Side-chain substitutions in an antibody Fv modelled against a ChsH2 OB-fold domain

The target is the ChsH2 C-terminal OB-fold domain-containing protein of Desulfotruncus arcticus.

Target sequence: MNYLTCLKCEKCGKINMLPAIHCRNCGYGQLNEINFSEGALYSYTKIHVPPDGWNSTTPYIVGVIELEKGSLVSALYSGEKDALTVGNRVNLMLKDERLFFW

Starting Fv, with heavy (HC) and light (LC) variable domains each numbered sequentially: VH: EVQLVESGGGLVQPGGSLRLSCAASGFTFSIYSMHWVRQAPGKGLEWVASISGYSGNTYYADSVKGRFTISADTSKNTAYLQMNSLRAEDTAVYYCARDNPTYLVYWGQGTLVTVSS VL: DIQMTQSPSSLSASVGDRVTITCRASQRVSPYNFLAWYQQKPGKAPKLLIYSASTLQSGVPSRFSGSRSGTDFTLTISSLQPEDFATYYCQQYSDSNIYTFGQGTKVEIK

The two are predicted to dock like this:
């Protein structure tokens, strides 16, 4: 699967990450599968590697993506832009158990 | 600037072995997959193999399973393709490429492998 | 396994013509369309033109466009330019981490 599968609470509508039996927000026991291929960029952080005996390494970006209001996930930036704009819609993809956005 | 440079191509006898290298720069190697794609003379593109810089998981086309091994040295930002039991039909230009994450955005110049008696 | 059938295998066209190339996937892919189009000139590596079936890669002229209808994917060049004479490939990504290319379409000057 290349989209992110989550569980949406039938009672309060909050998004829960797999695995879950009960909604972490309200405790309700009926959760339905929901898939995401996009979200809104909520925040991001540039990660720099420390200096060492390596030749050059390039910093990378971790973003926090809002799936629905109040439901956030972390993803690795795979895009080519030098600057990101908080609030923009971004693509999401699960590949090899790692979530990417761009 | 992202750069990918292949090396190690050459002439080899059938049944022989050859090791290709792809030196990468300009990106964080551990968050992408590296790919080998080949093109026989006058023919189309054929995906060969990939390796995740993050997990180390490898994937192969059926045509090369059991004969080719992809690997990476993240400390050198380099991917390798070990090609064993080479056949005439393996004759091609071999490109390395980096994904994003389902499309091959950056490509090297290619290195020619010729398998001939 | 997804097979990509690309058509035509070659075509001849004049500068200014509208050109259409089709790829057909052997089965429906995931809801997120993981199909790309590449341009390759002789002696050169392929260049990404279109990703996600219809999204134009940065720096690619707007005369290129892509679309999907079911398992059929189309690359369109709205007004062919001299630099567009090349071979074009579609490429599918599957959820098993396998990449599959179409056979290619050679676009030649008439």
């Amino acid at each position: 699967m290349n989209y992110l599968t989550c569980l949406k609470c039938e009672k309060c509508g909050k998004i829960n990450m797999l695995p879950a039996i009960h909604c972490r927000n309200c405790g309700y026991g009926q959760l339905n599968e929901i898939n995401f291929s996009e979200g809104a960029l909520y925040s991001y952080t540039k990660i720099h590697v420390p200096p060492d005996g390596w030749n050059s390494t390039t910093p990378y970006i971790v973003g926090v993506i809002e799936l629905e209001k109040g439901s956030l996930v972390s993803a690795l930036y795979s895009g080519e832009k030098d600057a990101l704009t908080v609030g923009n819609r971004v693509n999401l993809m699960l590949k090899d158990e790692r979530l990417f956005f761009w | 600037e992202v750069q990918l440079v292949e090396s190690g191509g050459g002439l080899v006898q059938p049944g022989g072995s050859l090791r290709l290298s792809c030196a990468a720069s300009g990106f964080t190697f551990s968050i992408y997959s590296m790919h080998w794609v080949r093109q026989a003379p006058g023919k189309g593109l054929e995906w060969v193999a990939s390796i995740s810089g993050y997990s180390g998981n490898t994937y192969y086309a059926d045509s090369v399973k059991g004969r080719f091994t992809i690997s990476a040295d993240t400390s050198k930002n380099t991917a390798y393709l070990q090609m064993n039991s080479l056949r005439a039909e393996d004759t091609a230009v071999y490109y390395c490429a980096r994904d994003n994450p389902t499309y091959l955005v950056y490509w090297g110049q290619g290195t020619l492998v010729t398998v001939s008696s | 396994d997804i097979q990509m059938t690309q058509s035509p295998s070659s075509l001849s066209a004049s500068v200014g013509d509208r050109v259409t190339i089709t790829c057909r996937a052997s089965q429906r892919v995931s809801p997120y369309n993981f199909l790309a189009w590449y341009q390759q000139k002789p002696g050169k590596a392929p260049k990404l033109l279109i990703y996600s079936a219809s999204t134009l890669q940065s720096g690619v002229p707007s005369r290129f466009s892509g679309s999907r209808s079911g398992t059929d994917f189309t690359l369109t060049i709205s007004s062919l330019q001299p630099e567009d004479f090349a071979t074009y490939y579609c490429q599918q990504y599957s959820d098993s981490n396998i990449y599959t290319f179409g056979q290619g379409t050679k676009v030649e000057i008439k």

Every structure and every effect on binding described here comes from computation, not from experiment.

The first trial, HC T28->N + HC P101->R + LC D95->T + LC Y99->N, produces looser predicted binding than the starting design. The substitutions fall in CDR-H1, CDR-H3 and CDR-L3. Neither design docks in a reliable orientation, so contacts cannot explain the difference, and the starting design remains the current lead.

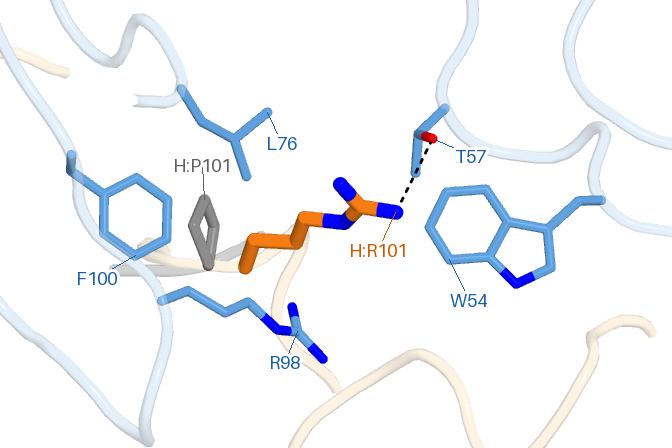
HC P101->R near target W54, L76 and F100, with the old binder laid onto the new pose (old side chain gray, new orange, target residues blue). The close-ups each come from a single predicted structure, whose polar contacts are dashed; the text follows the consensus of the predictions, so the two can differ.

With HC T28->F + HC I31->Y + HC D99->E + LC Y32->Q in place, the binder is predicted to underperform the current lead. This set adds two aromatic rings to CDR-H1, lengthens a CDR-H3 acid and removes a CDR-L1 ring. The placement is again uncertain, and no single substitution can be blamed.

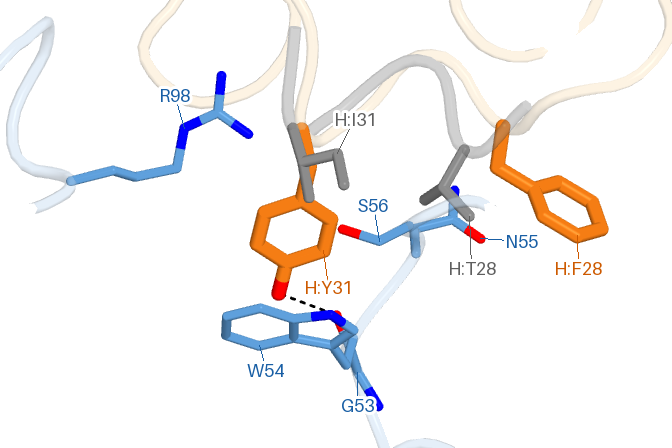
HC I31->Y and HC T28->F near target W54, N55 and R98, with the old binder laid onto the new pose.

LC F34->H is binding-neutral in the prediction. A smaller, more polar ring in CDR-L1 leaves the complex as poorly defined as before, so the trial says little about this position, and the phenylalanine stays.

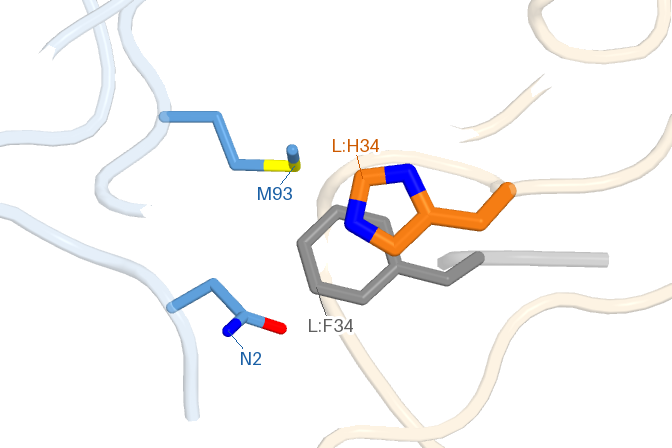
LC F34->H beside target N2 and M93.

In our computational screen, HC I31->L strengthens binding. The binder now takes up a well-defined pose, in which this CDR-H1 leucine rests against Y60 and L76, two strand residues of the target. Leucine branches one carbon farther from the backbone than isoleucine, which may suit this hydrophobic patch better. The variant becomes the current lead.

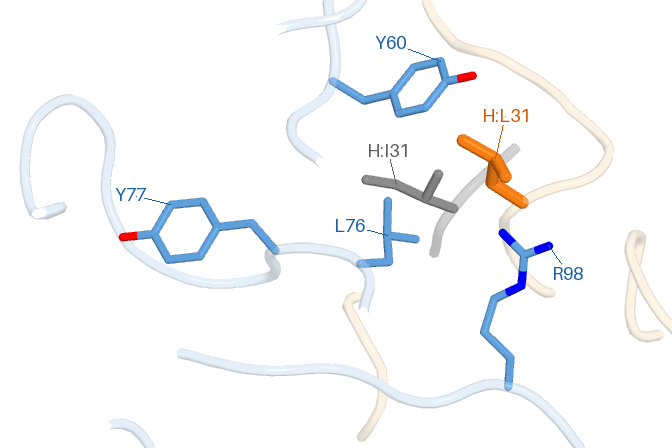
HC I31->L among target Y60, L76, Y77 and R98.

LC Y32->Q, compared with the current lead, produces much looser predicted binding. The CDR-L1 tyrosine hydrogen-bonds to the backbone of target S37 and L92 and lies against target S37 and W102. With glutamine, the defined pose disappears. Glutamine can form hydrogen bonds, but it is probably too short to reach the same backbone groups.

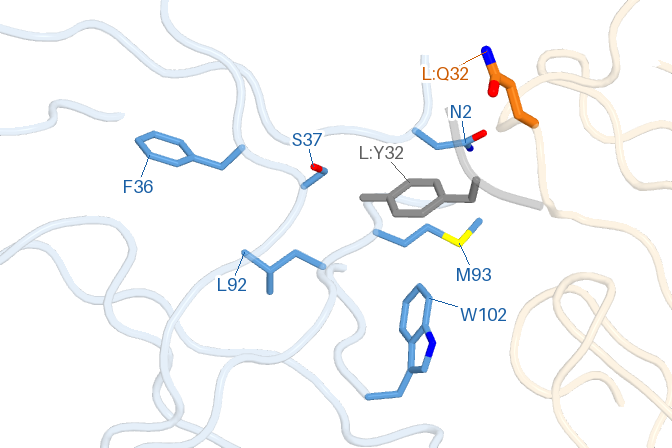
LC Y32->Q near target S37, L92 and W102, with the variant laid onto the earlier design's pose.

With LC Y32->R in place, the modelled binder roughly matches the current lead. Arginine keeps the hydrogen bonds to the backbone of target S37 and L92, adds one to that of N2, and trades contact with W102 for Y3. The position therefore seems to need a long hydrogen-bond donor more than an aromatic ring. The lead keeps its tyrosine.

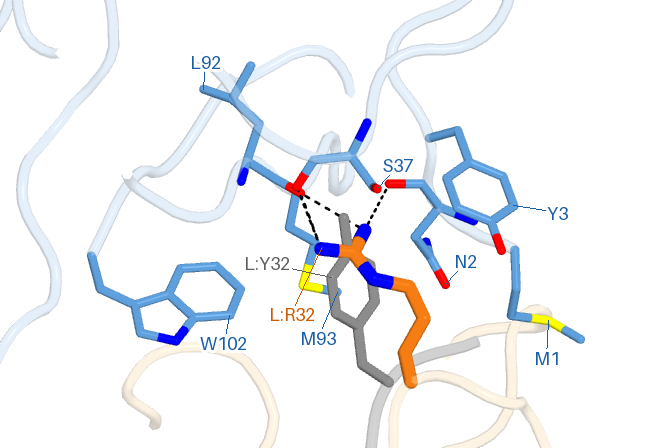
LC Y32->R among target N2, Y3, S37, L92 and W102.

HC Y32->D is a large predicted loss for binding. This CDR-H1 tyrosine covers target L76 alongside HC L31, and without it no dependable pose emerges. A short carboxylate offers little surface to a leucine and is costly to shield from water, which plausibly accounts for the result.

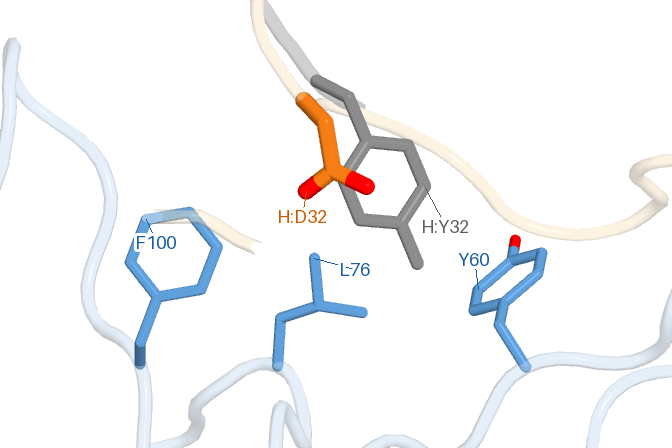
HC Y32->D near target Y60, L76 and F100, with the variant laid onto the earlier design's pose.

Our screen predicts that HC D99->Y greatly weakens binding. The CDR-H3 aspartate forms a salt bridge with K95, on a target strand, whereas the tyrosine variant cannot be placed with confidence. Losing the countercharge and crowding the site with a ring may both contribute.

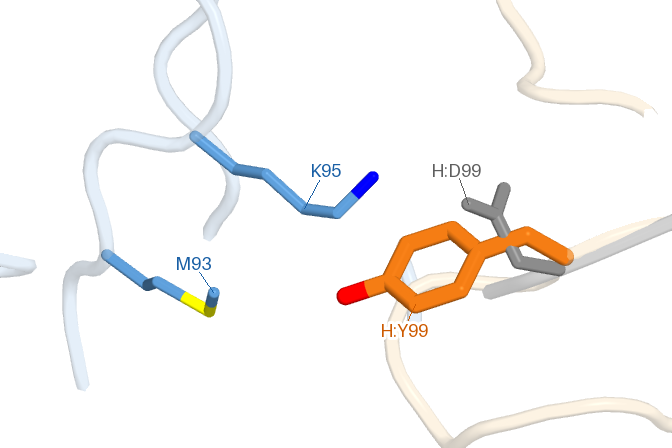
HC D99->Y near target M93 and K95, with the variant laid onto the earlier design's pose.

HC Y32->K produces far looser computed binding than the current lead. As with aspartate, the ring that covers target L76 is gone and the docking becomes uncertain. Since both charges fare badly, the likely common cause is the loss of broad, uncharged packing surface.

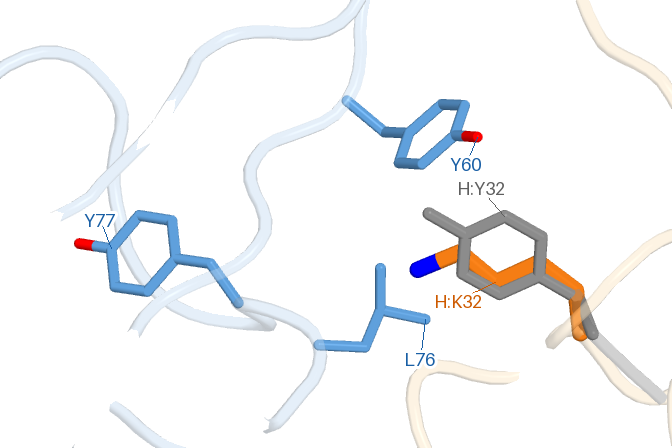
HC Y32->K near target Y60, L76 and Y77, with the variant laid onto the earlier design's pose.

With HC N100->S in place, the binder is expected to fall well short of the current lead. The CDR-H3 asparagine sits against target loop residue S78 and hydrogen-bonds to its backbone; the serine variant has no settled pose. Serine is also polar, but its hydroxyl may not span the gap that the amide bridges.

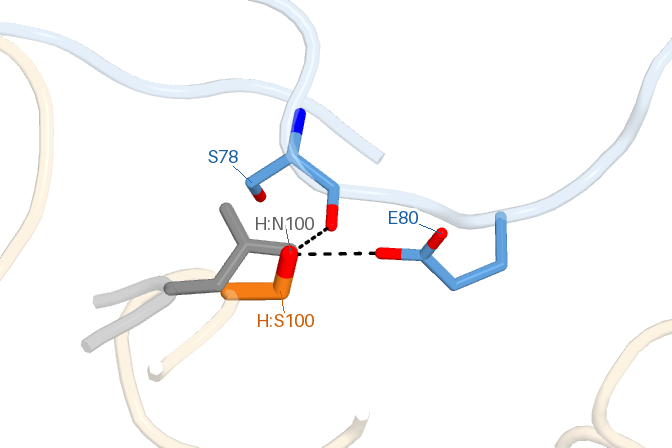
HC N100->S beside target S78 and E80.

HC N57->I + HC V105->K + LC Y32->R + LC Y93->F is a large predicted gain for binding. In CDR-H2, HC I57 gives up the asparagine's hydrogen bond to target D96 and instead leans on D96 and E97, while neighbouring HC S55 gains a bond to the D96 backbone. LC R32 bonds to the backbone of target M1, N2 and L92. In CDR-L3, LC F93 retains the tyrosine's contacts with target M93 and K95, and LC N97 gains a bond to target N2. HC K105, in CDR-H3, makes no stable contact, and HC P101 and LC Y99 lose interactions with target K95.

The credit cannot be divided, although the arginine was neutral alone, which points to the other substitutions or to their combination. All four pass into the current lead.

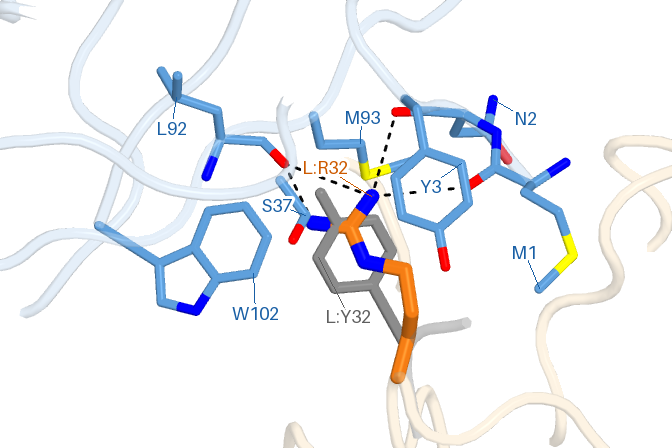
LC Y32->R among target M1, N2, Y3, S37 and L92.

In the screen, the reversion HC L31->I is predicted to weaken binding. Isoleucine still touches target Y60 and L76, but the adjacent HC Y32 loses its contact with L76. Branching close to the backbone may prevent the two binder residues from sharing the patch, in keeping with the earlier preference for leucine.

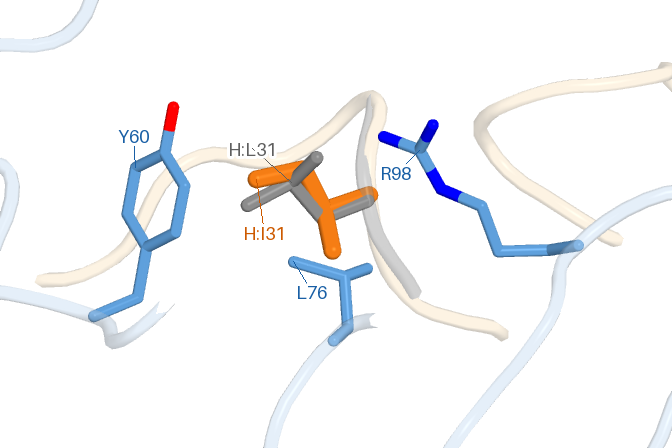
HC L31->I beside target Y60, L76 and R98.

HC Y32->A, set against the current lead, produces much looser modelled binding. Alanine leaves target L76 and only grazes S78. The binder shifts, bringing HC F29 against target K46, P59 and Y60 and breaking the hydrogen bonds between HC G26 and target T58. Alanine introduces no charge, so this trial supports the inference that the ring's bulk helps position CDR-H1.

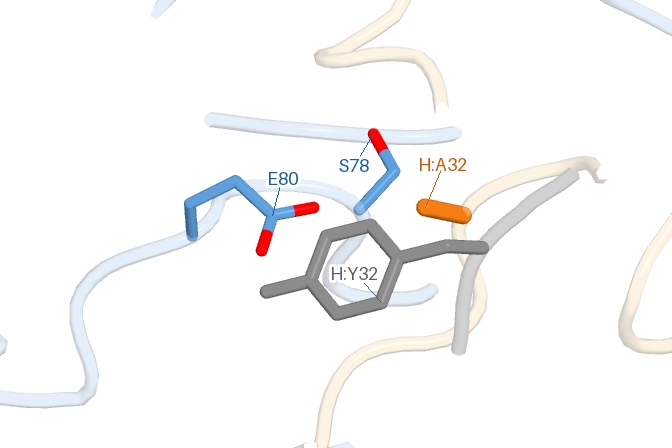
HC Y32->A near target S78 and E80, with the old binder laid onto the new pose.

With HC Y59->H in place, the binder is predicted to outperform the current lead. The smaller CDR-H2 ring keeps the hydrogen bond to target D96 but no longer presses against it. Elsewhere, HC S33 bonds to target K95, and target E80 exchanges its hydrogen bond with LC Y51 for one with HC Y103 and a salt bridge with HC K105. HC S52 loses contact with target D96. Less bulk beside this acidic loop may let the heavy chain settle into these polar pairings. The histidine joins the current lead.

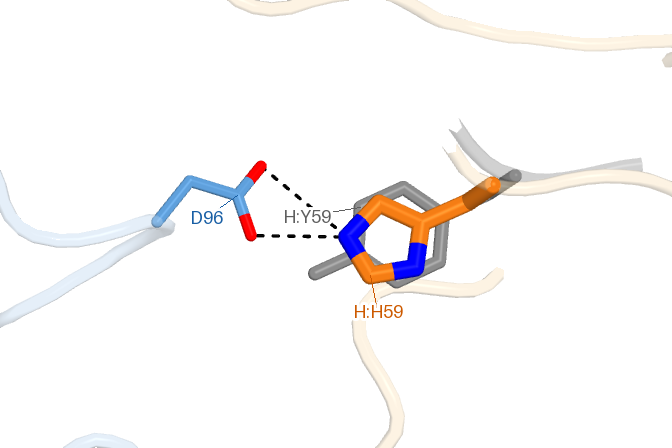
HC Y59->H beside target D96.

HC L31->F is a computed loss for binding. Phenylalanine keeps target Y60 and L76 and also reaches R98, but HC T28 comes away from Y60, and target E80 returns to LC Y51 at the expense of HC Y103 and HC K105. The larger ring appears to gain a local contact while disturbing others, so fit seems to matter more here than hydrophobic area.

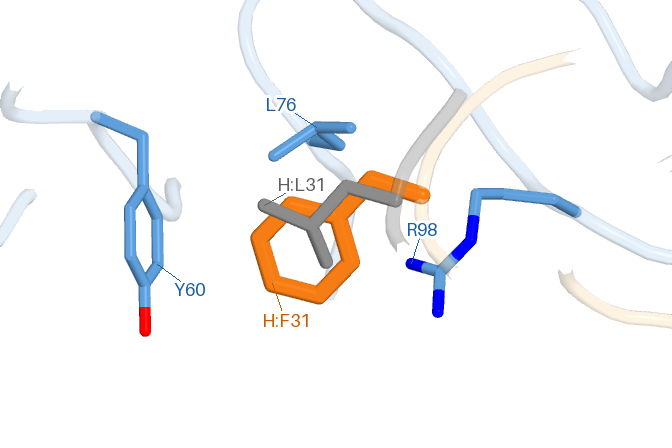
HC L31->F beside target Y60, L76 and R98.

Our screen predicts that HC L31->I + HC Y32->N + HC I57->R + LC F93->V weakens binding severely. HC R57 forms a salt bridge with target D96 and HC I31 extends to target F100, but HC N32 leaves target L76 to bond with the S78 backbone, and the small LC V93 loses target M93 and K95. The pose moves, separating HC G26 from target T58. The CDR-H1 changes echo earlier losses, but neither the arginine nor the valine can be judged separately.

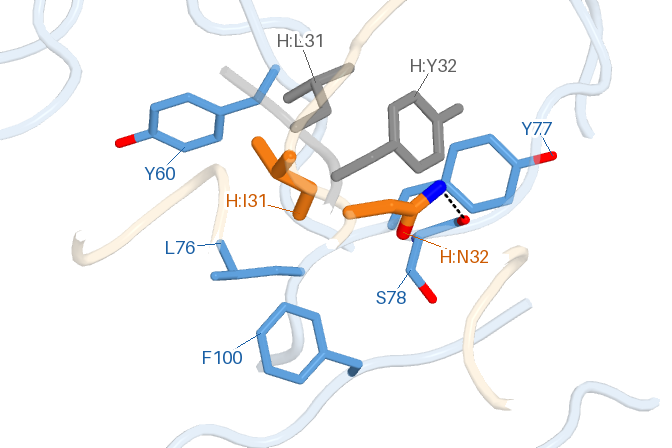
HC L31->I and HC Y32->N near target Y60, L76, S78 and F100, with the old binder laid onto the new pose.

HC F27->L + HC Y32->D + HC Y54->F + LC S94->Y produces far looser predicted binding than the current lead. HC F54 preserves the CDR-H2 contacts with target E97 and R98, while HC L27 and LC Y94 lose what were only marginal contacts. HC D32 abandons target L76 and just brushes F100, and HC G26 and HC T28 lose interactions with target T58 and Y60. The aspartate is the likeliest cause, given its earlier effect alone, though the others may contribute.

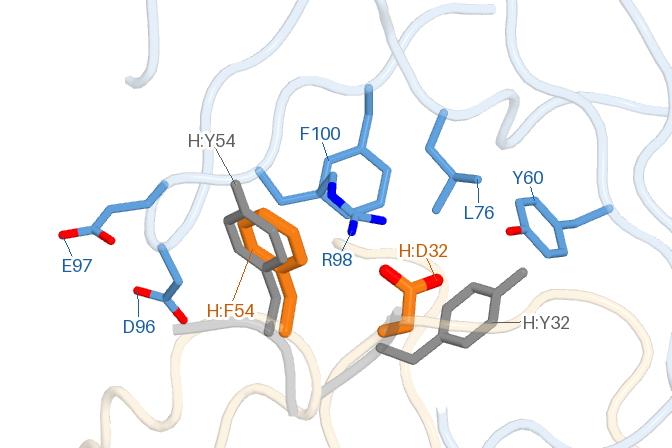
HC Y54->F and HC Y32->D among target L76, E97, R98 and F100.

With LC S30->A in place, the binder is predicted to be about level with the current lead. CDR-L1 loses the serine's contact with target M1, and LC R32 loses its interactions with target M1 and S37. These contacts near the edge of the interface seem to count for little, and the serine is retained.

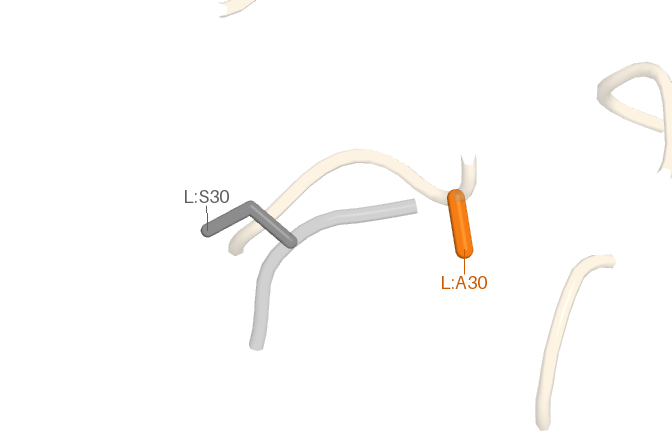
LC S30->A, with the old binder laid onto the new pose and no target residue close enough to be drawn.

The best design overall carries HC I31->L + HC N57->I + HC Y59->H + HC V105->K + LC Y32->R + LC Y93->F. It has a confidently modelled interface and far better predicted binding than the start.

Final sequence: VH: EVQLVESGGGLVQPGGSLRLSCAASGFTFSLYSMHWVRQAPGKGLEWVASISGYSGITHYADSVKGRFTISADTSKNTAYLQMNSLRAEDTAVYYCARDNPTYLKYWGQGTLVTVSS VL: DIQMTQSPSSLSASVGDRVTITCRASQRVSPRNFLAWYQQKPGKAPKLLIYSASTLQSGVPSRFSGSRSGTDFTLTISSLQPEDFATYYCQQFSDSNIYTFGQGTKVEIK

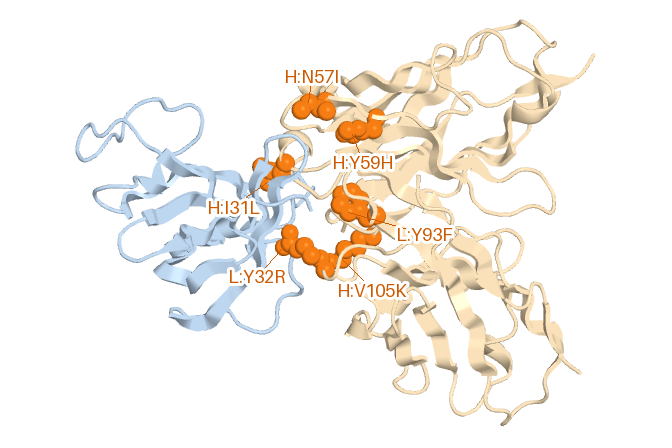
The whole final complex, with the target pale blue, the binder pale orange and the side chains that differ from the start as orange spheres.

The predictions favor, above all, closely fitted cover for target Y60 and L76: leucine at HC 31, in preference to isoleucine or phenylalanine, and tyrosine at HC 32. They also favor aspartate at HC 99 opposite target K95, asparagine at HC 100 to reach the backbone of target S78, and a long donor, tyrosine or arginine, at LC 32 for the backbone around target L92. At target D96, a compact hydrogen-bonding histidine at HC 59 is preferred to tyrosine. Isoleucine at HC 57 against target D96 and E97, lysine at HC 105 opposite target E80, and phenylalanine at LC 93 against target M93 and K95 belong to the favored combination, although none is tested alone.

The changes to avoid, on these predictions, are small or charged residues at HC 32, shorter polar residues at HC 100 or LC 32, and a bulky neutral ring in place of HC D99. An added contact is no assurance of improvement when it comes with a disturbed fit of CDR-H1 on the target's hydrophobic patch.